The target is a PqqD family protein from Bacillota.

Target sequence: MKLKNEFITYNTDDRQIMVATDTKLFSGLVKSNETAAFIIDCLKEETDEDSIIEKMLQEYDAPREVIAKDVHLVIEKLKGINAIDA

Starting minibinder: SAFEKLIKLLKLMEEKKRANRRLKTDDDEFEEYLSDEELKEIIEEAVEDIEENGDDDDVIDLDV

Predicted starting complex, target first:
């Protein structure tokens, strides 16, 4: 899976914002905290949930179950707005 | 709309970064453009305008 090329991100001081360059695909603004932004950044190249979880385990001191839940939630939200190429 | 303005600004920033690396040796006929700092300020103002004036359905918080 990979984030569609039509979605672009920009990092502010404390959030990542994301928009679609084709408003027919998605019309709105996604604001992400640092953790969600890390997951989104992993999706800029072809990947899968397990690979993202493994990367997060290297960067965050949190239980695997918590990380897996967060990764799944972000991916499901992005699928809901048509942001993911399967 | 405010989203279209933001999209154009973000695309401009992406293009400027790529062009800046290649333009070290070949200046464009374009006049001087906003610095990276100025463009950042304009983008952040556009985001704030969307947050203040946008519909609830237009802004999604993805906090984990």
């Amino acid at each position: 899976m990979k984030l569609k090329n039509e979605f672009i991100t920009y990092n502010t001081d404390d959030r990542q914002i994301m928009v679609a360059t084709d408003t027919k695909l998605f019309s709105g603004l996604v604001k992400s905290n640092e953790t969600a932004a890390f997951i989104i950044d992993c999706l800029k190249e072809e990947t899968d949930e397990d690979s993202i979880i493994e990367k997060m385990l290297q960067e965050y001191d949190a239980p695997r179950e918590v990380i897996a839940k967060d990764v799944h939630l972000v991916i499901e939200k992005l699928k809901g707005i048509n942001a993911i190429d399967a | 709309s405010a989203f279209e303005k933001l999209i154009k600004l973000l695309k401009l920033m992406e293009e400027k970064k790529r062009a800046n690396r290649r333009l070290k040796t070949d200046d464009d006929e374009f006049e001087e453009y906003l610095s990276d700092e100025e463009l950042k300020e304009i983008i952040e103002e556009a985001v704030e305008d969307i947050e203040e004036n946008g519909d609830d359905d237009d802004v999604i918080d993805l906090d984990v």

All structures here are modeled, so every effect on binding is a prediction rather than a measurement.

The binder's strand residue D61 forms salt bridges with target R15 and K31. What does D61->I do?

Result: Predicted affinity is about the same, and the starting sequence remains the working design. Isoleucine gives up both bridges but rests against target K31, while binder L62 adds contact with target S32. The new packing may offset the lost charge pairs.

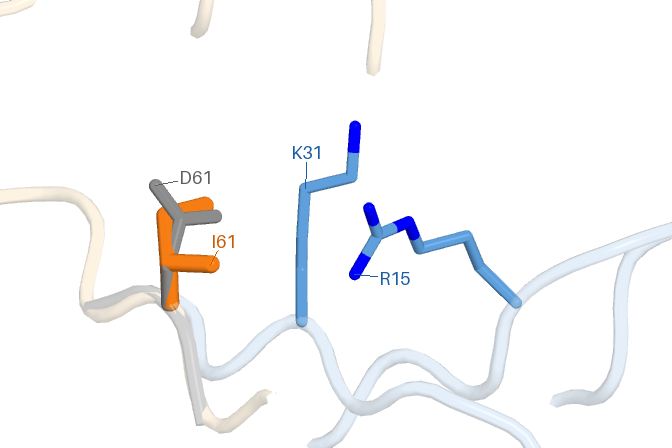
D61->I beside target R15 and K31, with the old side chain gray, the new one orange and target residues blue. Dashes in these pictures mark polar contacts in a single prediction; the discussion ignores those that don't recur across predictions.

In the binder's first helix, M13 lies against target Y10. What follows from M13->A?

Result: Predicted affinity rises, and this candidate becomes the working design. Alanine still reaches Y10. Binder L6 and L10 gain contact with target V19 and I17, respectively, although binder D61 loses its bridge to target K31. A smaller side chain probably lets the helix settle against this hydrophobic surface.

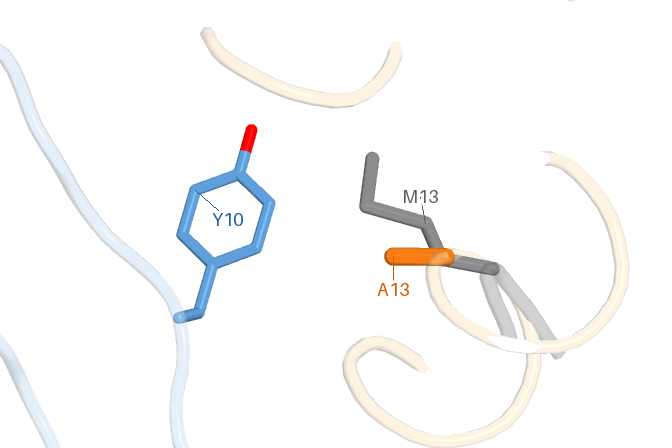
M13->A next to target Y10.

Binder K17, further along that helix, has no lasting contact with the target. How does K17->R fare?

Result: Predicted binding is essentially unchanged, so lysine stays. Arginine only grazes target T9 and Y10, which suggests a position at the margin of the interface.

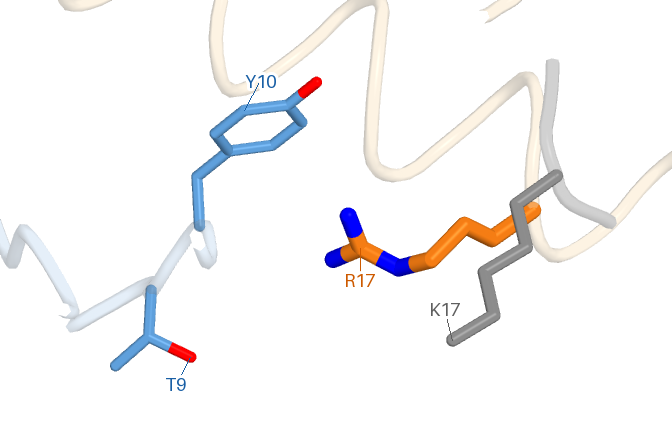
K17->R with target T9 and Y10.

Binder E44, in the second helix, sits near the like-charged target D13. The binder's terminal V64 contacts target T35, A36, D70 and V74, and its backbone hydrogen-bonds to N33. What is the effect of E44->D + V64->N?

Result: The candidate is predicted to bind more weakly and is dropped. D44 skims target T12, and N64 only brushes target N33, D70 and L73. Salt bridges rearrange, and binder L62 loses target V74. Placing a polar amide in a largely nonpolar patch is a likely cause, though neither mutation is tested alone.

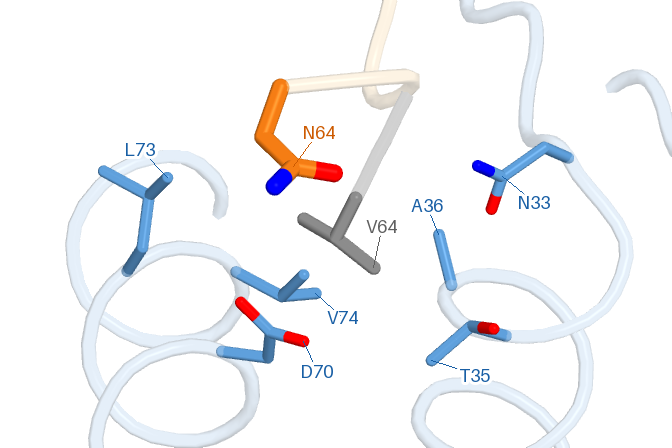
V64->N among target N33, T35, A36, D70, L73 and V74.

With binder E44 still near target D13, what happens when E44->K reverses its charge?

Result: Predicted affinity holds level, and the working design keeps glutamate. Lysine finds no steady partner on the target. Since removing the like charge brings no clear benefit, the repulsion was probably mild.

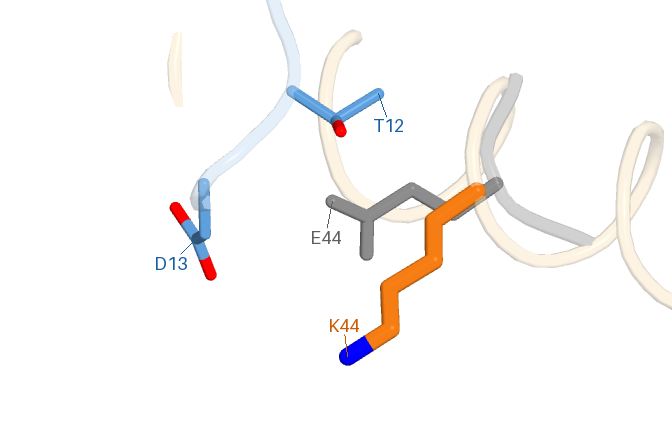
E44->K near target T12 and D13.

Binder L6, in the first helix, touches target V19. In the binder's tail, D63 forms a salt bridge with target R15 and both contacts N33 and hydrogen-bonds to its backbone. What comes of L6->Y + D63->Q?

Result: Predicted affinity falls sharply, and neither mutation is kept. Y6 has no stable target contact, while Q63 stays beside N33 without the bridge or hydrogen bond. The first helix also rearranges, with binder I7, L10 and A13 each losing a contact. Both a poorly fitting ring and the lost charge pair could contribute.

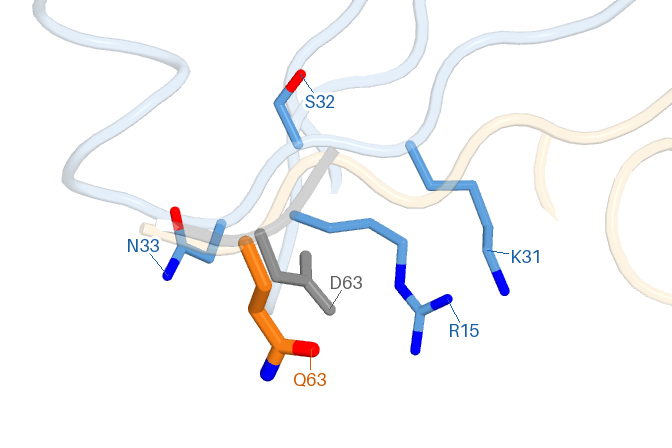
D63->Q with target R15, K31, S32 and N33.

Near the start of the first helix, binder F3 covers target G28 and L29. How does the complex respond to F3->A?

Result: The mutation is predicted to destabilize the complex and is set aside. Alanine makes only glancing contact with target S27. A methyl group seems too short to cover the surface that glycine leaves open.

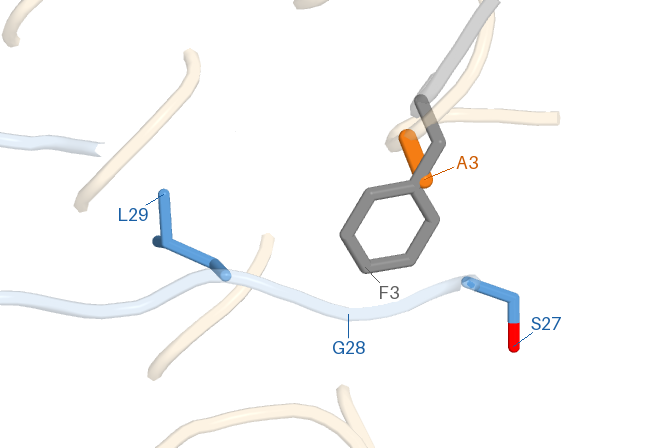
F3->A facing target S27, G28 and L29.

Binder F3 again lies over target G28 and L29. The binder's strand residue L62 contacts target V30, V74 and K77, with backbone hydrogen bonds to K31 and N33. What about F3->Y + L62->I?

Result: The candidate is expected to bind about as well, and the working design stands. Both new residues preserve the old contacts. I62 adds target A36, while binder I60 loses target V30. These conservative exchanges appear to be tolerated together.

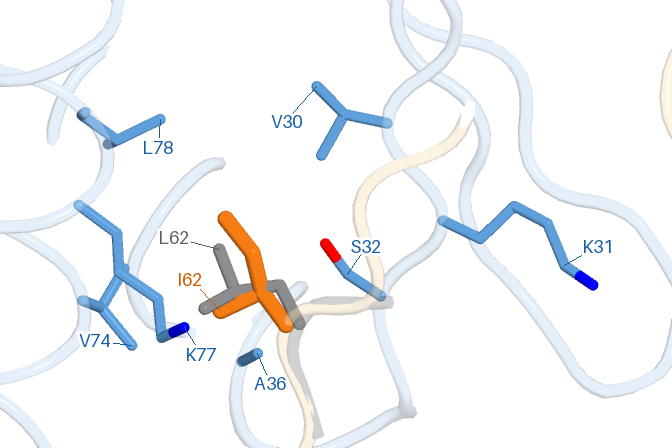
L62->I amid target V30, A36, V74, K77 and their neighbors.

Binder E14, in the first helix, lightly touches target I8, and binder L62 sits among target V30, V74 and K77. Where does E14->H + L62->H lead?

Result: This is expected to be a much weaker binder, so it is discarded. H14 makes no consistent target contact. H62 meets target V30, K77 and L78 but loses V74 and the backbone bond to N33, and binder I60 loses V30. A polar ring probably fits badly where leucine and isoleucine both fit, although H14 may share the blame.

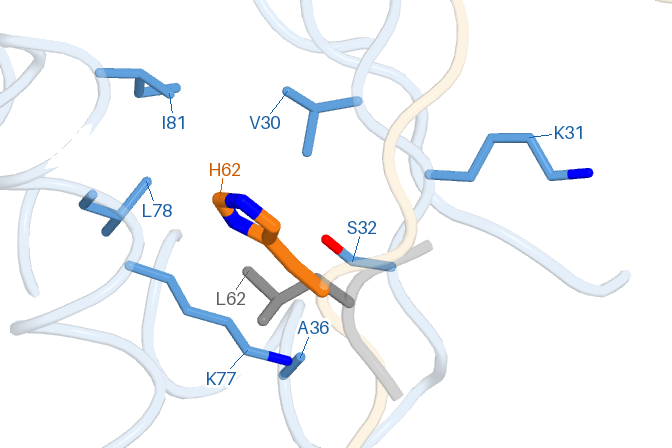
L62->H surrounded by target residues including V30, K31, K77 and L78.

Binder K11, in the first helix, rests against target T21, while the binder's loop residue D57 has no regular target partner. What does K11->Q + D57->V do?

Result: The pair is predicted to stabilize the complex and enters the working design. Q11 keeps T21, and V57 now lies against target G28. Binder F3 shifts from target L29 toward S27, and binder L6 from V19 to L29. Added nonpolar cover over G28 is a plausible explanation, but the two mutations' effects cannot be separated.

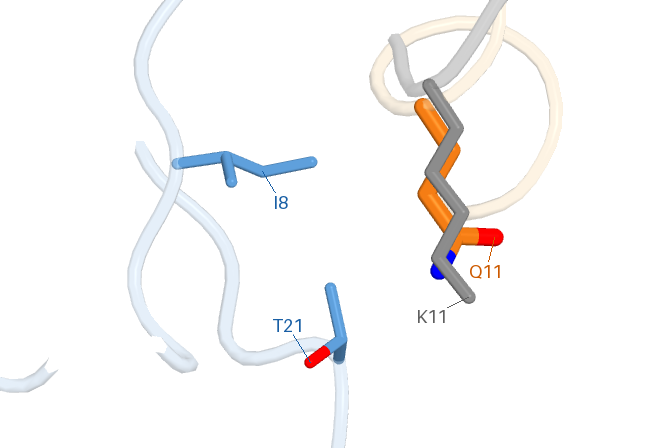
K11->Q with target I8 and T21.

In the second helix, binder D36 just reaches target Y10. How does D36->L compare with the working design?

Result: Predicted affinity falls, and aspartate is retained. Leucine has no persistent target contact. So small a change at the interface does not readily explain the loss.

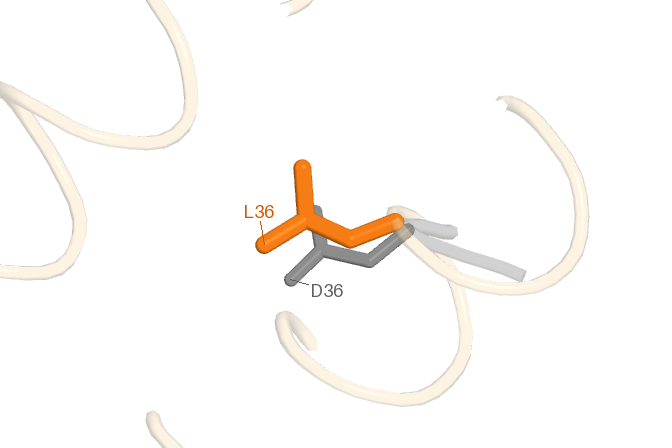
D36->L, with no target residue close enough to be drawn.

Binder F3 now contacts target S27 and G28, and its neighbor E4 has no steady hold on the target. What is the effect of F3->L + E4->R?

Result: This candidate is predicted to bind more tightly and becomes the working design. L3 keeps both contacts, and R4 brushes target T23. Binder L6 regains target V19, binder D58 meets F26 and binder L62 meets A36, while binder L10 loses I17. Given the earlier alanine and tyrosine variants, position 3 seems to need bulk but not necessarily a ring. The gain could come from either mutation.

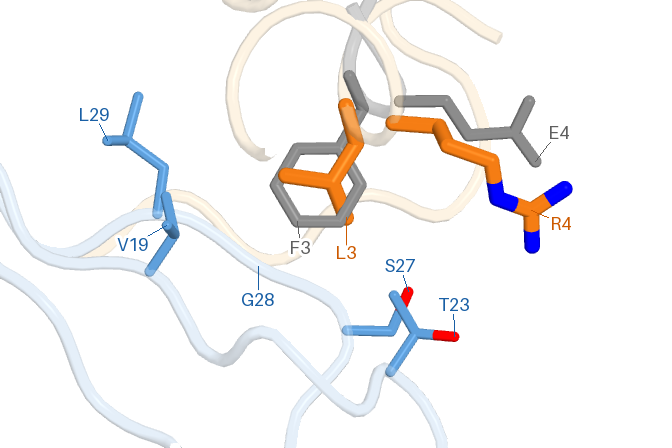
F3->L + E4->R near target V19, T23, S27, G28 and L29.

Binder L6 touches target V19 and L29, and binder I43, in the second helix, leans on target Y10. What follows from L6->E + I43->T?

Result: Predicted affinity falls steeply, and the working design is left as it was. The binder cannot be placed on the target with confidence, so its new contacts are unknown. Making two hydrophobic contact residues charged or polar plausibly disrupts the interface, the helix packing or both.

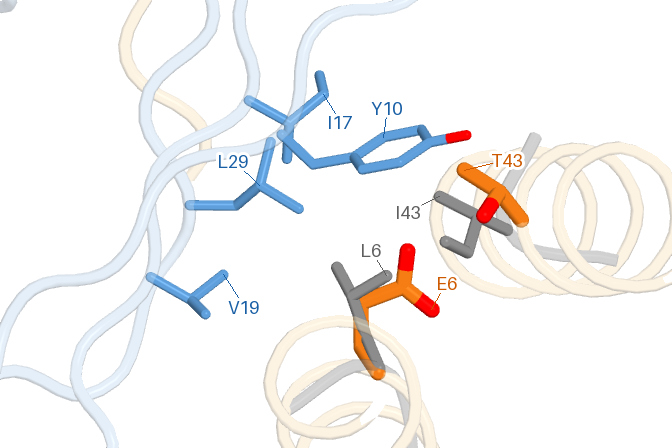
L6->E + I43->T with target Y10, I17, V19 and L29.

Binder E15, in the first helix, has no regular target contact. The binder's strand residue D58 touches target F26 and pairs its backbone with S27 and L29. How does E15->M + D58->Q fare?

Result: Little changes in predicted binding, and neither mutation is adopted. M15 stays off the target and Q58 preserves the same interactions, though binder L6 loses target L29. Position 58 probably works largely through its backbone, which either residue can supply.

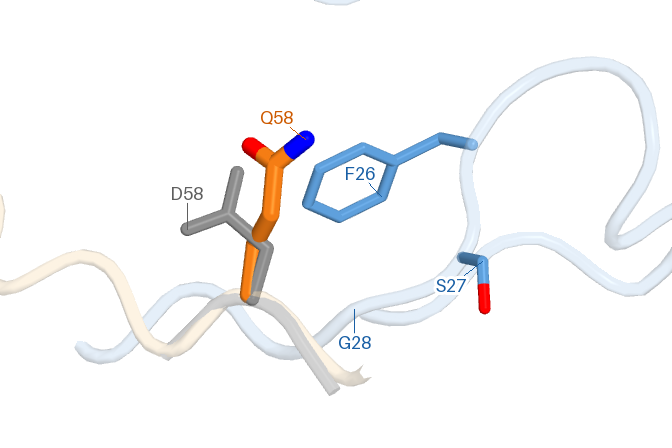
D58->Q alongside target F26, S27 and G28.

In the binder's strand, V59 grazes target L29 and K31. Its neighbor I60 contacts target F26, V30 and K77, with backbone bonds to L29 and K31. What happens with V59->I + I60->Y?

Result: The candidate is predicted to bind far more weakly and is rejected. The pose shifts, with I59 now meeting target V30, A36 and K77 and pairing with K31 and N33, much as binder L62 did. Y60 moves to target K31, S32 and N33, while binder V57 and D58 lose contacts. Tyrosine may be too large for the isoleucine site, pushing the strand out of register, though I59 could also encourage the slip.

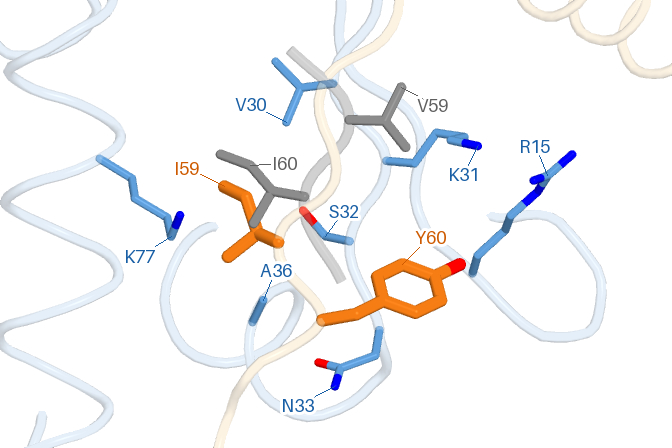
V59->I + I60->Y, with the old binder laid onto the new pose, near target residues including V30, K31, N33, A36 and K77.

Binder I43 contacts target Y10, and binder V57 covers target G28. What comes of I43->L + V57->M?

Result: The pair is predicted to destabilize the complex greatly and is not carried forward. L43 still meets Y10, but M57 only skims target S27 and G28. Binder L6 loses target L29, and binder L62 loses A36. Both replacements are hydrophobic, so the β-branched shape of one or both original residues may matter, although these contact changes hardly account for so large an effect.

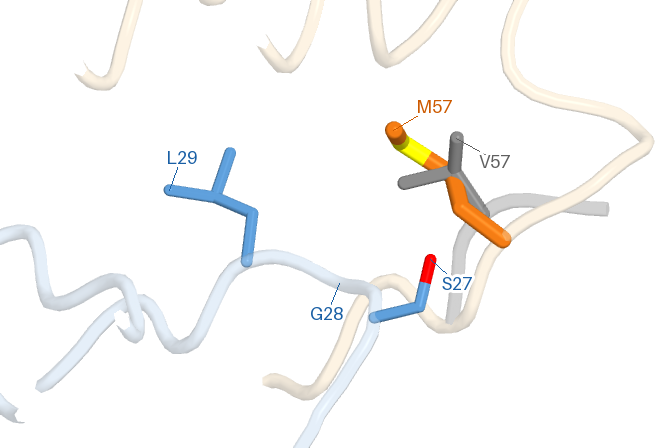
V57->M beside target S27, G28 and L29.

Binder L10, in the first helix, nestles among target I8, Y10 and V19, while binder V59 lightly touches target L29 and K31. What does L10->F + V59->Q do?

Result: Predicted affinity stays about level, and the working design is unchanged. F10 extends its contacts to target T9 and I17, and Q59 remains marginal. Binder I50 gains target L29, but binder L6 loses V19 and L29, and binder E51 no longer lies against K31. The larger ring's gains may be cancelled by losses nearby.

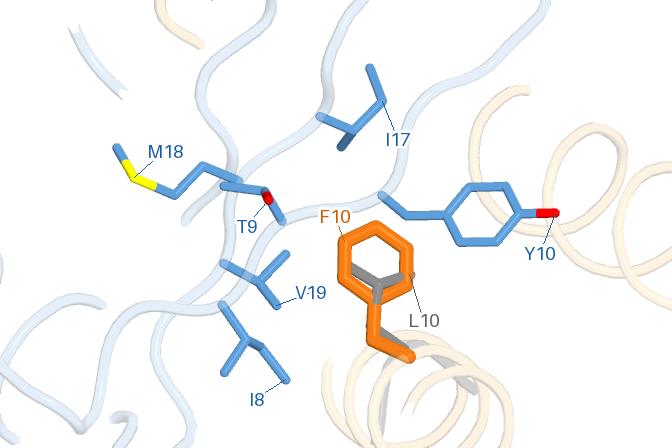
L10->F with target I8, T9, Y10, I17, M18 and V19.

The best design overall carries F3->L + E4->R + K11->Q + M13->A + D57->V and is expected to be a much stronger binder than the starting sequence.

Final sequence: SALRKLIKLLQLAEEKKRANRRLKTDDDEFEEYLSDEELKEIIEEAVEDIEENGDDVDVIDLDV

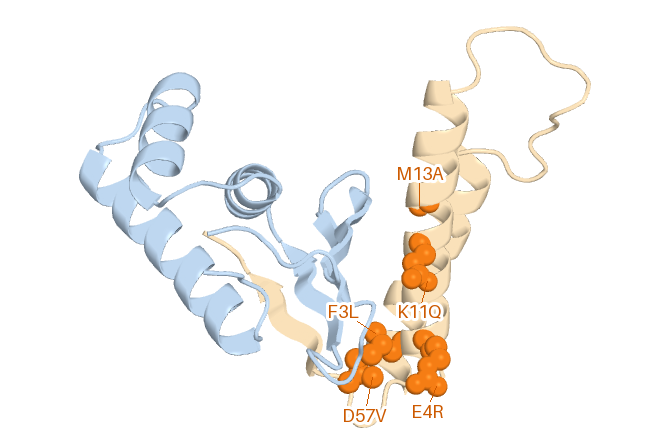
The final complex, with the target pale blue, the binder pale orange and side chains that differ from the start as orange spheres.

For this target, the predictions favor a binder strand whose positions 58, 60 and 62 pair with the target backbone from S27 to N33. Branched aliphatic side chains at binder positions 60, 62 and 64 suit the surface formed by target F26, V30, A36 and V74. Aspartate at binder position 63, facing target R15, looks worth keeping, whereas the charges at 44, 58 and 61 appear replaceable.

Around the strand, the predictions favor hydrophobic residues of well-matched size. On the binder, these are leucine or an aromatic at 3 and valine at 57 over target G28, leucine at 6 and isoleucine at 7 against target V19, and leucine or phenylalanine at 10, alanine at 13 and isoleucine at 43 around target Y10.

They disfavor alanine at binder position 3 and leucine at 36. With less certainty, because these mutations come in pairs, they also argue against polar residues at 62 or 64, glutamine at 63, tyrosine or glutamate at 6, threonine or leucine at 43, methionine at 57 and a large ring at 60.